Researcher: The site on this FMN-binding protein, from the Bacteroidota/Chlorobiota group, mixes flexible, positively charged side chains with aromatic and aliphatic ones. How does an antibody Fv bury the greasy parts without leaving polar groups unpartnered?

The target: MSTIKKFQITSIIFFCLCTLVHGQEIKKATEAILRSELGKAISLKEEKLVIPGIAKKKAEGAAKQKFSNDFIYVYTASEKGKVKGYGFLDNVYGKAMPITFLVIFDPKGNIISSSIVKYREPYGGEVADKDWNKQFKGKNSGSDYTVGKSIDAISGATISVNSVTKGIKKLAVLFHEII

The starting Fv: VH: QVQLVQSGAEVKKPGSSVKVSCKASGGSSDNTPTSWVRQAPGQGLEWMGWIIEDGGAANYAQKFQGRVIITADESSNTAYMELNSLKSEDTAVYYCAKGTNIVDEDDPYSFLQIITIWGQGTMVTVSS VL: DIVLTQTPLSLPVSLGDQASISCRSSQSLVNSDGYTSLHWYLQKPGQSPKLLIYKASNRFSGVPDRFSGSGSGTDFTLKISRVEAEDLGVYFCSQDVDPPAPTFGAGTKLELK

The two are predicted to dock like this:
């Protein structure tokens, strides 16, 4: 087989794999986090849910932060027909770019975990720290989310800490309006 | 169905300032950026800066840093662009423009701000 | 700054012609999410720009299928399969790759011959 034929086959395979990986990075990372937190054998159902206007207004008012869309992506995690939890995937703005984050709730609306899925700025990425995100475990719609009180501030990441904390609270309130 | 309505045309002298308003109607002021873009007569489009109404952060193009102030009043769904120390080369149509998150099945969680909604434009003429 | 170079700057056509407009970028327009952040706008005389094509090849809502976009990396093309009178005006390419400071091509004026 000539060297030209081998090169062409390799180029076609590389092109196809590259496009698939780039087009699904956030989805793959989200599913990996859900399996890490809720078990590798869970069944995941992804849904694009339209946020009802009353629910949107209530969550935005409670968190003092608006949604960027009229919809949200929710993952229902189940095992043997029983719901183990719900993943809410959303974006909030840092200084100039969106921060993609995932909040995993138990079926009662208590936070199991909070994770940064994608951070797009050169500064403020400390909000992805696992120890900082542990502060949200066990919180719900009635919890205190005050930065500098119940939630630690991070020097050099003030905008991102405030925005992500508001975003987590907003989703905790939204949970009871749509689940 | 958001519509952007801008304030009317202005004639200014060199060295003065202009403040153009941009009112959003027919929808909520979602947490998406409002940009300001200008177009000199017979020329292309030039991005000046943007603001995200929640949090009040403004970002400016380097060319305009120090001369432009972009603000927003959430209670009235109105954004403002003020350009200081006007020169004749600042004669242009000034647009406000708003991005929306375009849902894409390939990455439904993408949050890219593609400008889709434009105001009608405000002509600012700077002449002696 | 990312420079977008459009060719031609003026494109005289007859109605029913196929038209092709090129946009070349000084660097790759693939953003950190893996998408091509190149968009096409039409500005008709006396009007604001209107979005035609986003992410290189996706038609915006309400845009006729005679418009198509293609390309990747640094070289992009907008095609009109059969030019109609309503298609006349200035076509701009635009990028908003990271960070969120868009730039625009100089424009291509599509005009009757």

Modeller: Every structure and binding effect here is a plausible computed estimate, and none is a measurement. Numbering is sequential along each chain; H: marks heavy, L: marks light, and target residues have no prefix. The reference is the best design so far.

Researcher: Does H:Asn31Tyr + H:Tyr109Phe + H:Phe111Val increase binding, decrease it or leave it unchanged?

Modeller: Predicted binding decreases. In CDR-H3, H:Phe109 lacks the hydroxyl for hydrogen bonds to Glu46 and Tyr75, while the smaller H:Val111 leaves Asn91, Tyr93 and Pro98 for Arg120. In CDR-H1, H:Tyr31 reaches Gln65 and Tyr93 but loses a bond to Ser68. Any of these losses could matter.

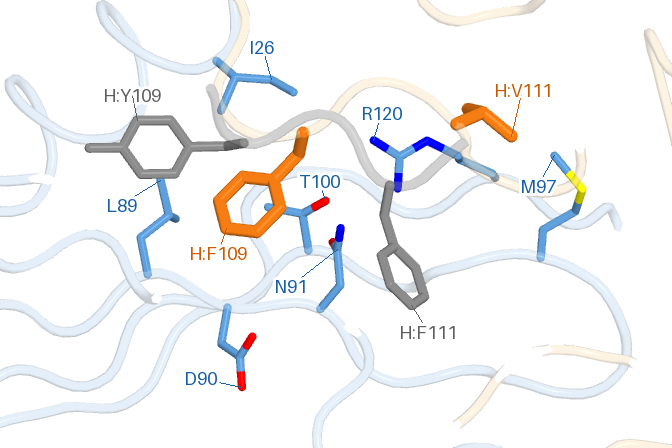
H:Tyr109Phe and H:Phe111Val near Ile26, Leu89, Asn91 and Arg120, with old side chains gray, new ones orange and target residues blue. Throughout, dashed lines are the polar contacts of just the one model drawn; only those that persist from model to model count as bonds in the text.

Researcher: With H:Ser28Asp + H:Thr32Asn, does binding drop?

Modeller: No, it is predicted to climb, making this the reference. H:Thr32 only grazes Ser68, whereas the longer asparagine hydrogen-bonds to its backbone. Position H:28 stays marginal to Lys56 either way. The new bond plausibly helps, though H:Ser29 also gains contact with Lys66 and H:Asp30 loses its salt bridge to Lys56.

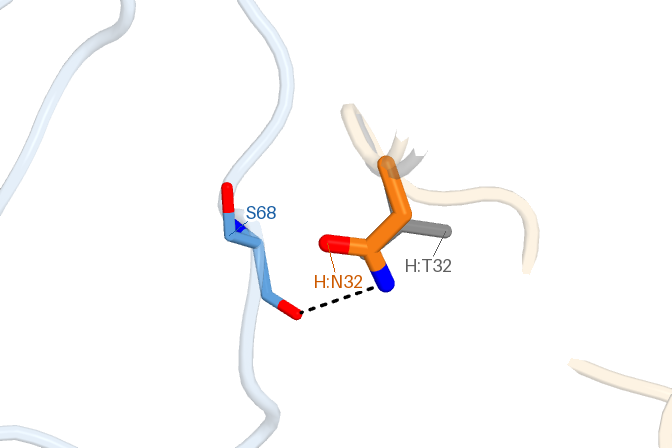
H:Thr32Asn beside Ser68.

Researcher: Is H:Ser29Arg + H:Asp54Glu + H:Asn101Arg an improvement or a regression?

Modeller: A predicted regression. H:Arg29 brings positive charge close to Lys66, and H:Arg101 loses the asparagine's hydrogen bond to Asn69. In CDR-H2, H:Glu54 trades a bond to the Lys66 backbone for a salt bridge with Lys166. Charge repulsion is a likely contributor.

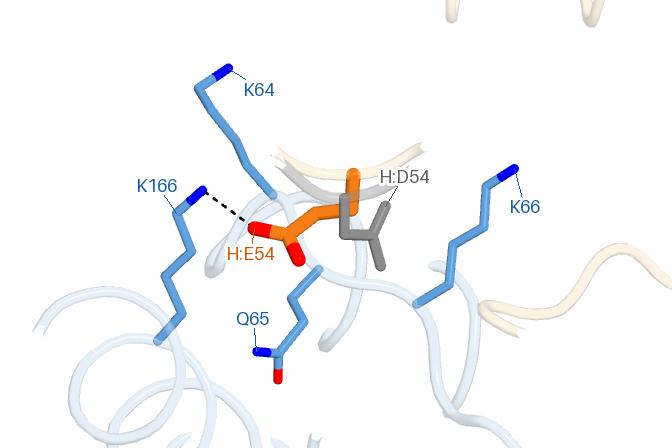
H:Asp54Glu among Lys64, Gln65, Lys66 and Lys166.

Researcher: Is H:Ser110Ile a stronger binder?

Modeller: Yes, stronger in the prediction, and it becomes the reference. Neither residue touches the target consistently, so contacts do not explain the gain. The branched side chain might restrain CDR-H3.

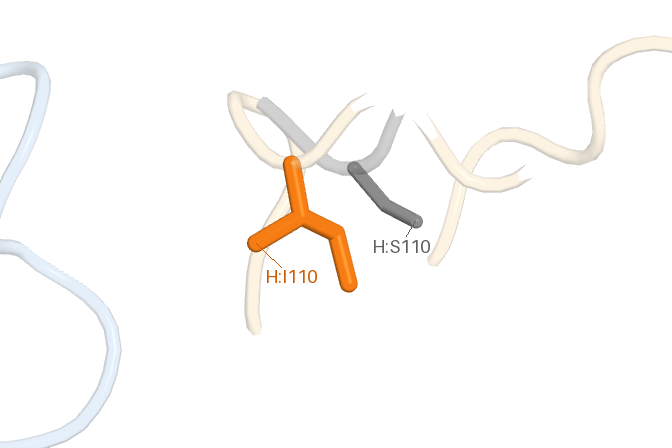
H:Ser110Ile, with no target residue close enough to draw.

Researcher: How does H:Asp30Gly + H:Asp54Tyr + L:Asp33Asn + L:Asp98Ile affect the bound state?

Modeller: The modelled bound state is greatly destabilised. In this reference, H:Asp54 hydrogen-bonds to Gln65 and pairs with Lys166; tyrosine merely lies against Lys64, Gln65 and Lys66. Neutralising L:Asp33 in CDR-L1 removes salt bridges to Lys118 and Arg120, and L:Ile98 leaves Met97. Position H:30 remains peripheral. Stripping acids from opposite a basic surface is probably costly.

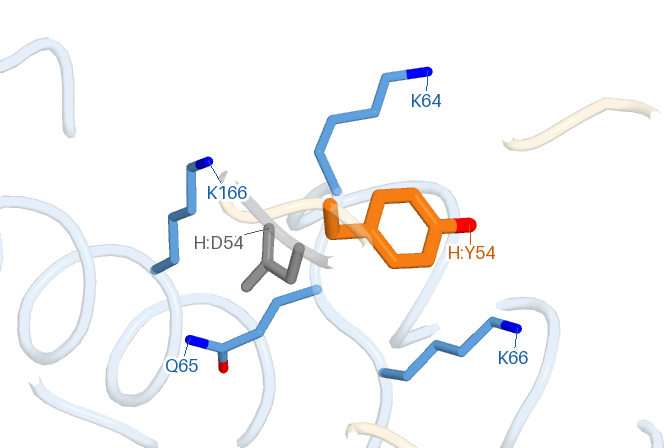
H:Asp54Tyr near Lys64, Gln65, Lys66 and Lys166.

Researcher: Would L:Asp33Trp + L:Asp98Ile lose grip on the target?

Modeller: Yes, its predicted grip loosens sharply. Tryptophan rests against Met97, Lys118 and Arg120 but cannot replace the salt bridges. L:Ile98, in CDR-L3, again loses Met97. Both this trial and the previous one remove these same light-chain acids, so their contributions cannot be separated.

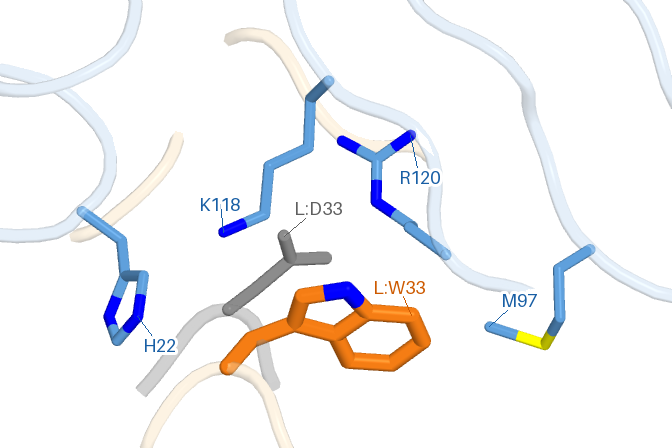
L:Asp33Trp near Met97, Lys118 and Arg120.

Researcher: How would you classify the effect of H:Leu112Tyr on binding?

Modeller: As a predicted decrease. Neither side chain has a lasting target contact. H:Ile110 gains Ile26, but H:Phe111 comes away from Ser68, Tyr93 and Pro98, suggesting an indirect effect through the loop's shape.

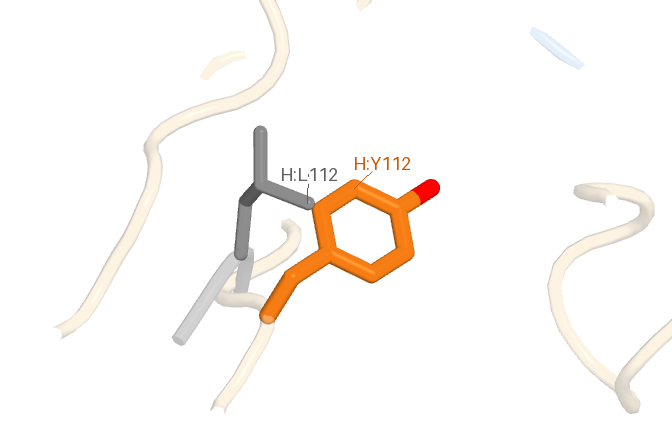
H:Leu112Tyr, with no target residue near enough to show.

Researcher: Does binding fall with H:Ala57Asn + H:Pro108Leu + H:Leu112Tyr + H:Gln113Pro?

Modeller: No, computed binding rises, and all these edits enter the reference. H:Asn57 hydrogen-bonds to the Gly94 and Lys95 backbone, which alanine's methyl cannot do. H:Tyr112 now meets Met97 and Pro98 and bonds to Arg120. H:Pro113 settles against Tyr93, although H:Leu108 gives up a backbone bond to Tyr73. H:Phe111 loses the same contacts as before, so that loss is tolerable here. The tyrosine's value seems to depend on its accompanying edits.

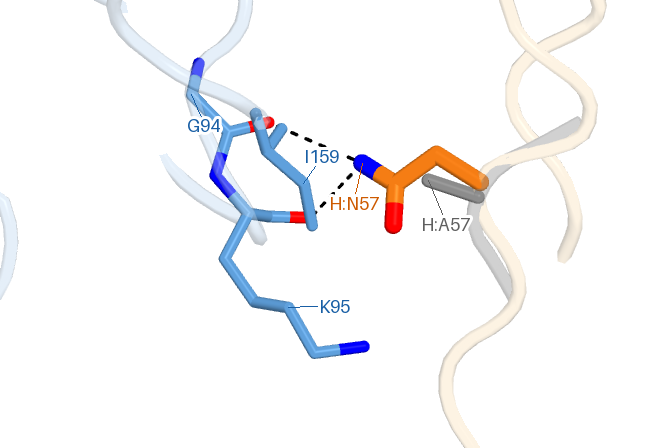
H:Ala57Asn beside Gly94, Lys95 and Ile159.

Researcher: Is H:Asn32Thr + H:Leu108Pro a step forward or back?

Modeller: A large step back in the prediction. Both edits restore starting residues. H:Pro108 recovers its backbone bond to Tyr73, but H:Thr32 loses the bond to Ser68, and H:Asp54 lets go of Gln65 and Lys166. This supports a role for H:Asn32 without isolating it.

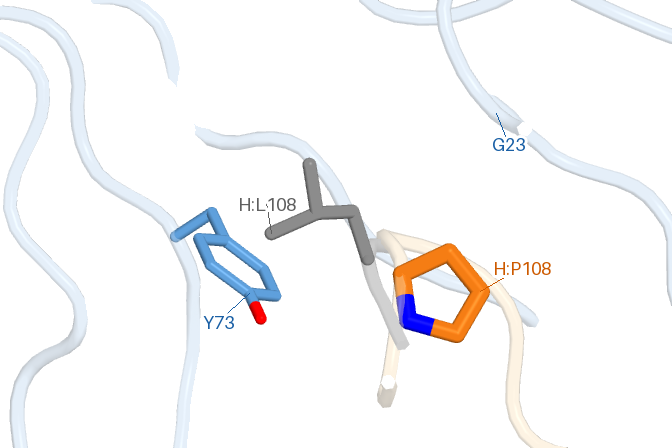
H:Leu108Pro near Gly23 and Tyr73.

Researcher: Does H:Asp30Phe + H:Asp107Glu + H:Ile114Val bind more strongly?

Modeller: No, it is expected to bind far more weakly. The aspartates lose only faint contacts, H:Asp30 with Lys66 through Ser68 and H:Asp107 with Tyr73, while H:114 stays off the target. That explains little. The cost may be indirect, since H:Asn57 and H:Tyr109 lose bonds to Lys95 and Asn91 respectively.

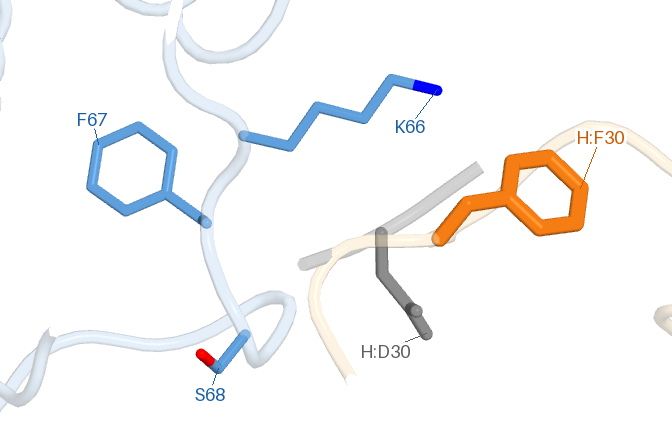
H:Asp30Phe near Lys66, Phe67 and Ser68.

Researcher: What is the impact of H:Gly56Asp + H:Gly99His + H:Val103Phe on the bound state?

Modeller: It is stabilised in the model, and this becomes the reference. Valine contacts Phe71, while the broader phenylalanine covers Asn69 too. Neither glycine nor its replacement engages the target, though replacing glycines can stiffen loops. H:Asn32 and H:Asn57 also add bonds to Ser68 and Lys95. The credit belongs to the combination.

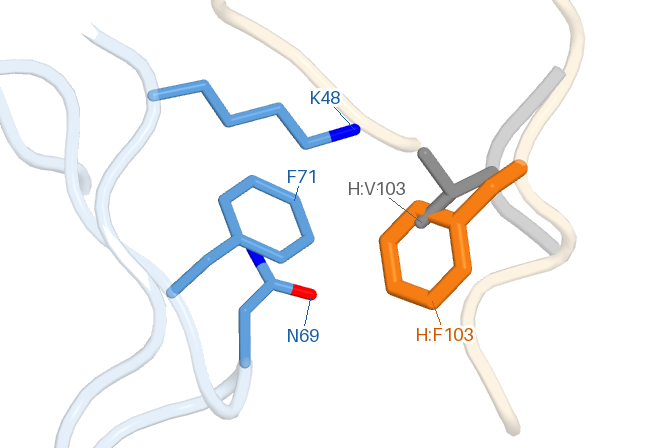
H:Val103Phe with Lys48, Asn69 and Phe71.

Researcher: Would H:Ala58Trp + H:Asp106Gln + H:Tyr109Asn loosen the grip?

Modeller: Yes, the predicted grip loosens, and the pose shifts. H:Tyr109 fits among Gly23, Ile26, Lys27, Tyr73 and Leu89 and bonds to Glu46. Asparagine, probably too small for that space, keeps only Ile26 and bonds to Arg120. H:Trp58 loses a backbone bond to Lys95, and H:Gln106 exchanges His22 for Gln24.

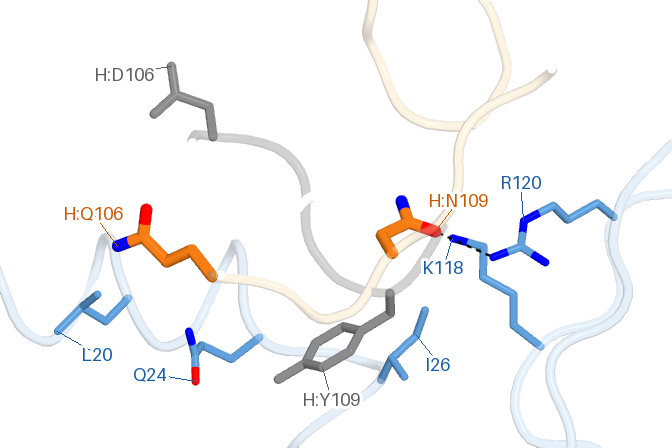
H:Tyr109Asn and H:Asp106Gln near Gln24, Ile26 and Arg120, with the old binder laid onto the new pose.

Researcher: Does H:Asn32Ser + H:Asn59Glu + L:Tyr35His raise binding, lower it or leave it alone?

Modeller: It lowers predicted binding substantially. H:Glu59 gains a salt bridge with Lys95 but loses the asparagine's bond to that residue's backbone. The shorter H:Ser32 loses Ser68, L:His35 loses the tyrosine's contact with His22, and H:Asp54 again releases Gln65 and Lys166. The new charge pair apparently cannot compensate.

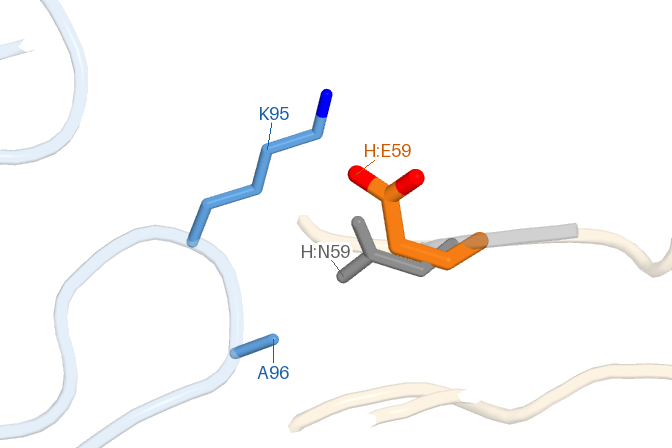
H:Asn59Glu beside Lys95 and Ala96.

Researcher: Does binding drop with H:Leu108Ile?

Modeller: No, computed binding holds about steady, and the reference stays. Leucine skims His22, Gly23 and Tyr73, while its isomer makes a backbone hydrogen bond to Tyr73. That bond seems to bring little net benefit.

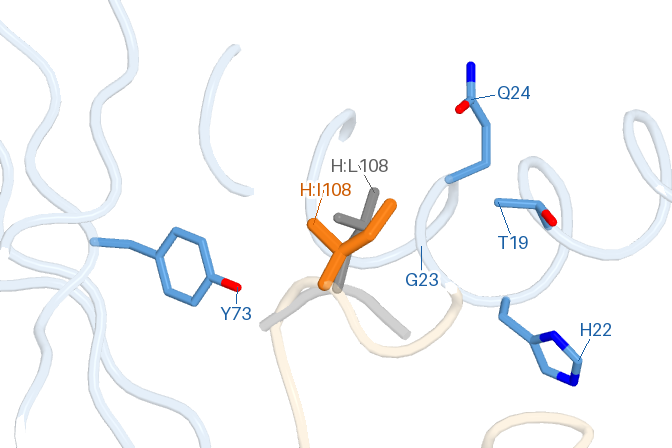
H:Leu108Ile near His22, Gly23 and Tyr73.

Researcher: Is H:Asp30Asn + H:Tyr109Phe better or worse than the reference?

Modeller: Worse, by prediction. H:Asn30 gains hydrogen bonds to Lys56 and Asp70, but H:Asn32 loses contacts with Ser68. H:Phe109 keeps most of the ring's packing yet loses the bonds to Glu46 and Asn91. Leaving Glu46 without the hydroxyl is a plausible cost, as in the first trial.

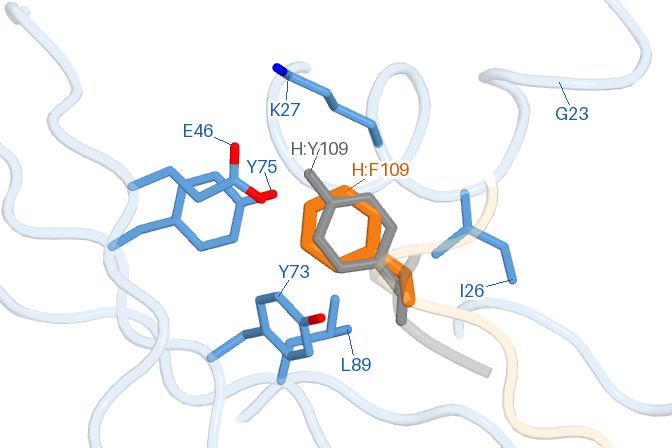
H:Tyr109Phe among Ile26, Glu46, Tyr73, Tyr75 and Leu89.

Researcher: Is H:Ile52Val + L:Asp98Glu + L:Pro99Val a stronger binder?

Modeller: No, it is predicted to be weaker. H:Val52 keeps Tyr93, and L:Val99 sits closer to Ala96 and Met97 than proline does. However, L:Glu98 loses Met97 despite keeping the charge, and H:Glu53 loses its salt bridge to Lys66. Shape may matter at L:98 as well as charge.

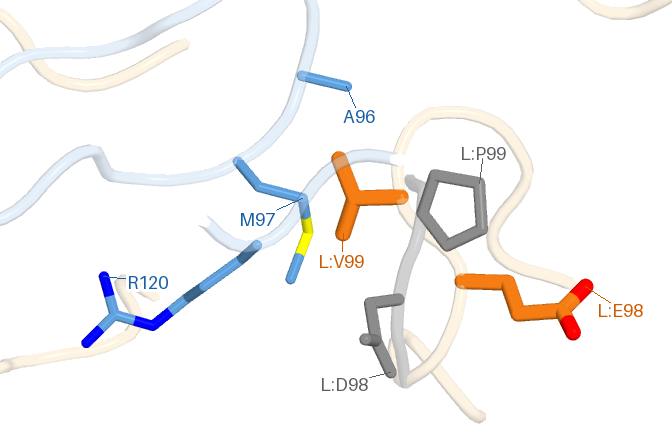
L:Pro99Val and L:Asp98Glu near Ala96, Met97 and Arg120.

Researcher: Which design comes out best overall?

Modeller: The one carrying H:Ser28Asp + H:Thr32Asn + H:Gly56Asp + H:Ala57Asn + H:Gly99His + H:Val103Phe + H:Pro108Leu + H:Ser110Ile + H:Leu112Tyr + H:Gln113Pro. It is predicted to bind far better than the start, with a confidently modelled interface.

Its sequence: VH: QVQLVQSGAEVKKPGSSVKVSCKASGGDSDNNPTSWVRQAPGQGLEWMGWIIEDGDNANYAQKFQGRVIITADESSNTAYMELNSLKSEDTAVYYCAKHTNIFDEDDLYIFYPIITIWGQGTMVTVSS VL: DIVLTQTPLSLPVSLGDQASISCRSSQSLVNSDGYTSLHWYLQKPGQSPKLLIYKASNRFSGVPDRFSGSGSGTDFTLKISRVEAEDLGVYFCSQDVDPPAPTFGAGTKLELK

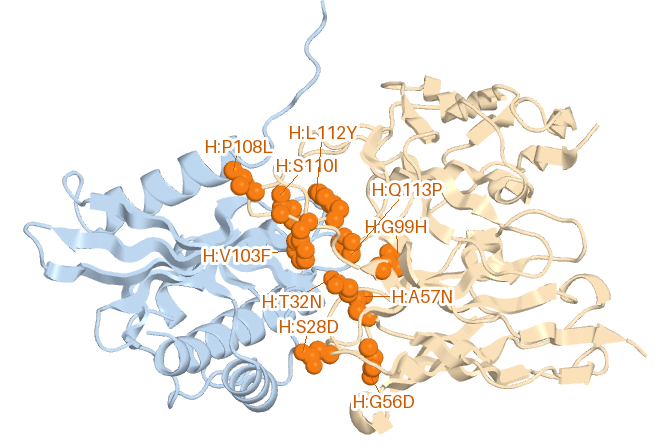
The final complex, with the target pale blue, the binder pale orange and side chains that differ from the start as orange spheres.

Researcher: So what does this target want from a binder?

Modeller: The predictions favor bulky CDR-H3 side chains on the hydrophobic surface. H:Tyr109 supplies a ring for Ile26, Tyr73 and Leu89 and a hydroxyl for Glu46. H:Phe103 and H:Phe111 meet Phe71, H:Ile110 ends up against Ile26 and Pro98, and H:Tyr112 spans Met97, Pro98 and Arg120.

Around that core, they favor acids facing basic residues: L:Asp33 for Lys118 and Arg120, H:Asp54 for Lys166, and H:Glu53 and framework H:Glu74 for Lys66. Asparagines suit the exposed backbone, with H:Asn32 and H:Asn101 at Ser68, and H:Asn57 and H:Asn59 at Lys95.

The predictions disfavor designs that put positive charge beside Lys66, remove the paired acids, shorten H:Asn32, or replace H:Tyr109 or L:Asp98. Most of that evidence comes from combined edits, so it is firmer for the pattern than for any single position.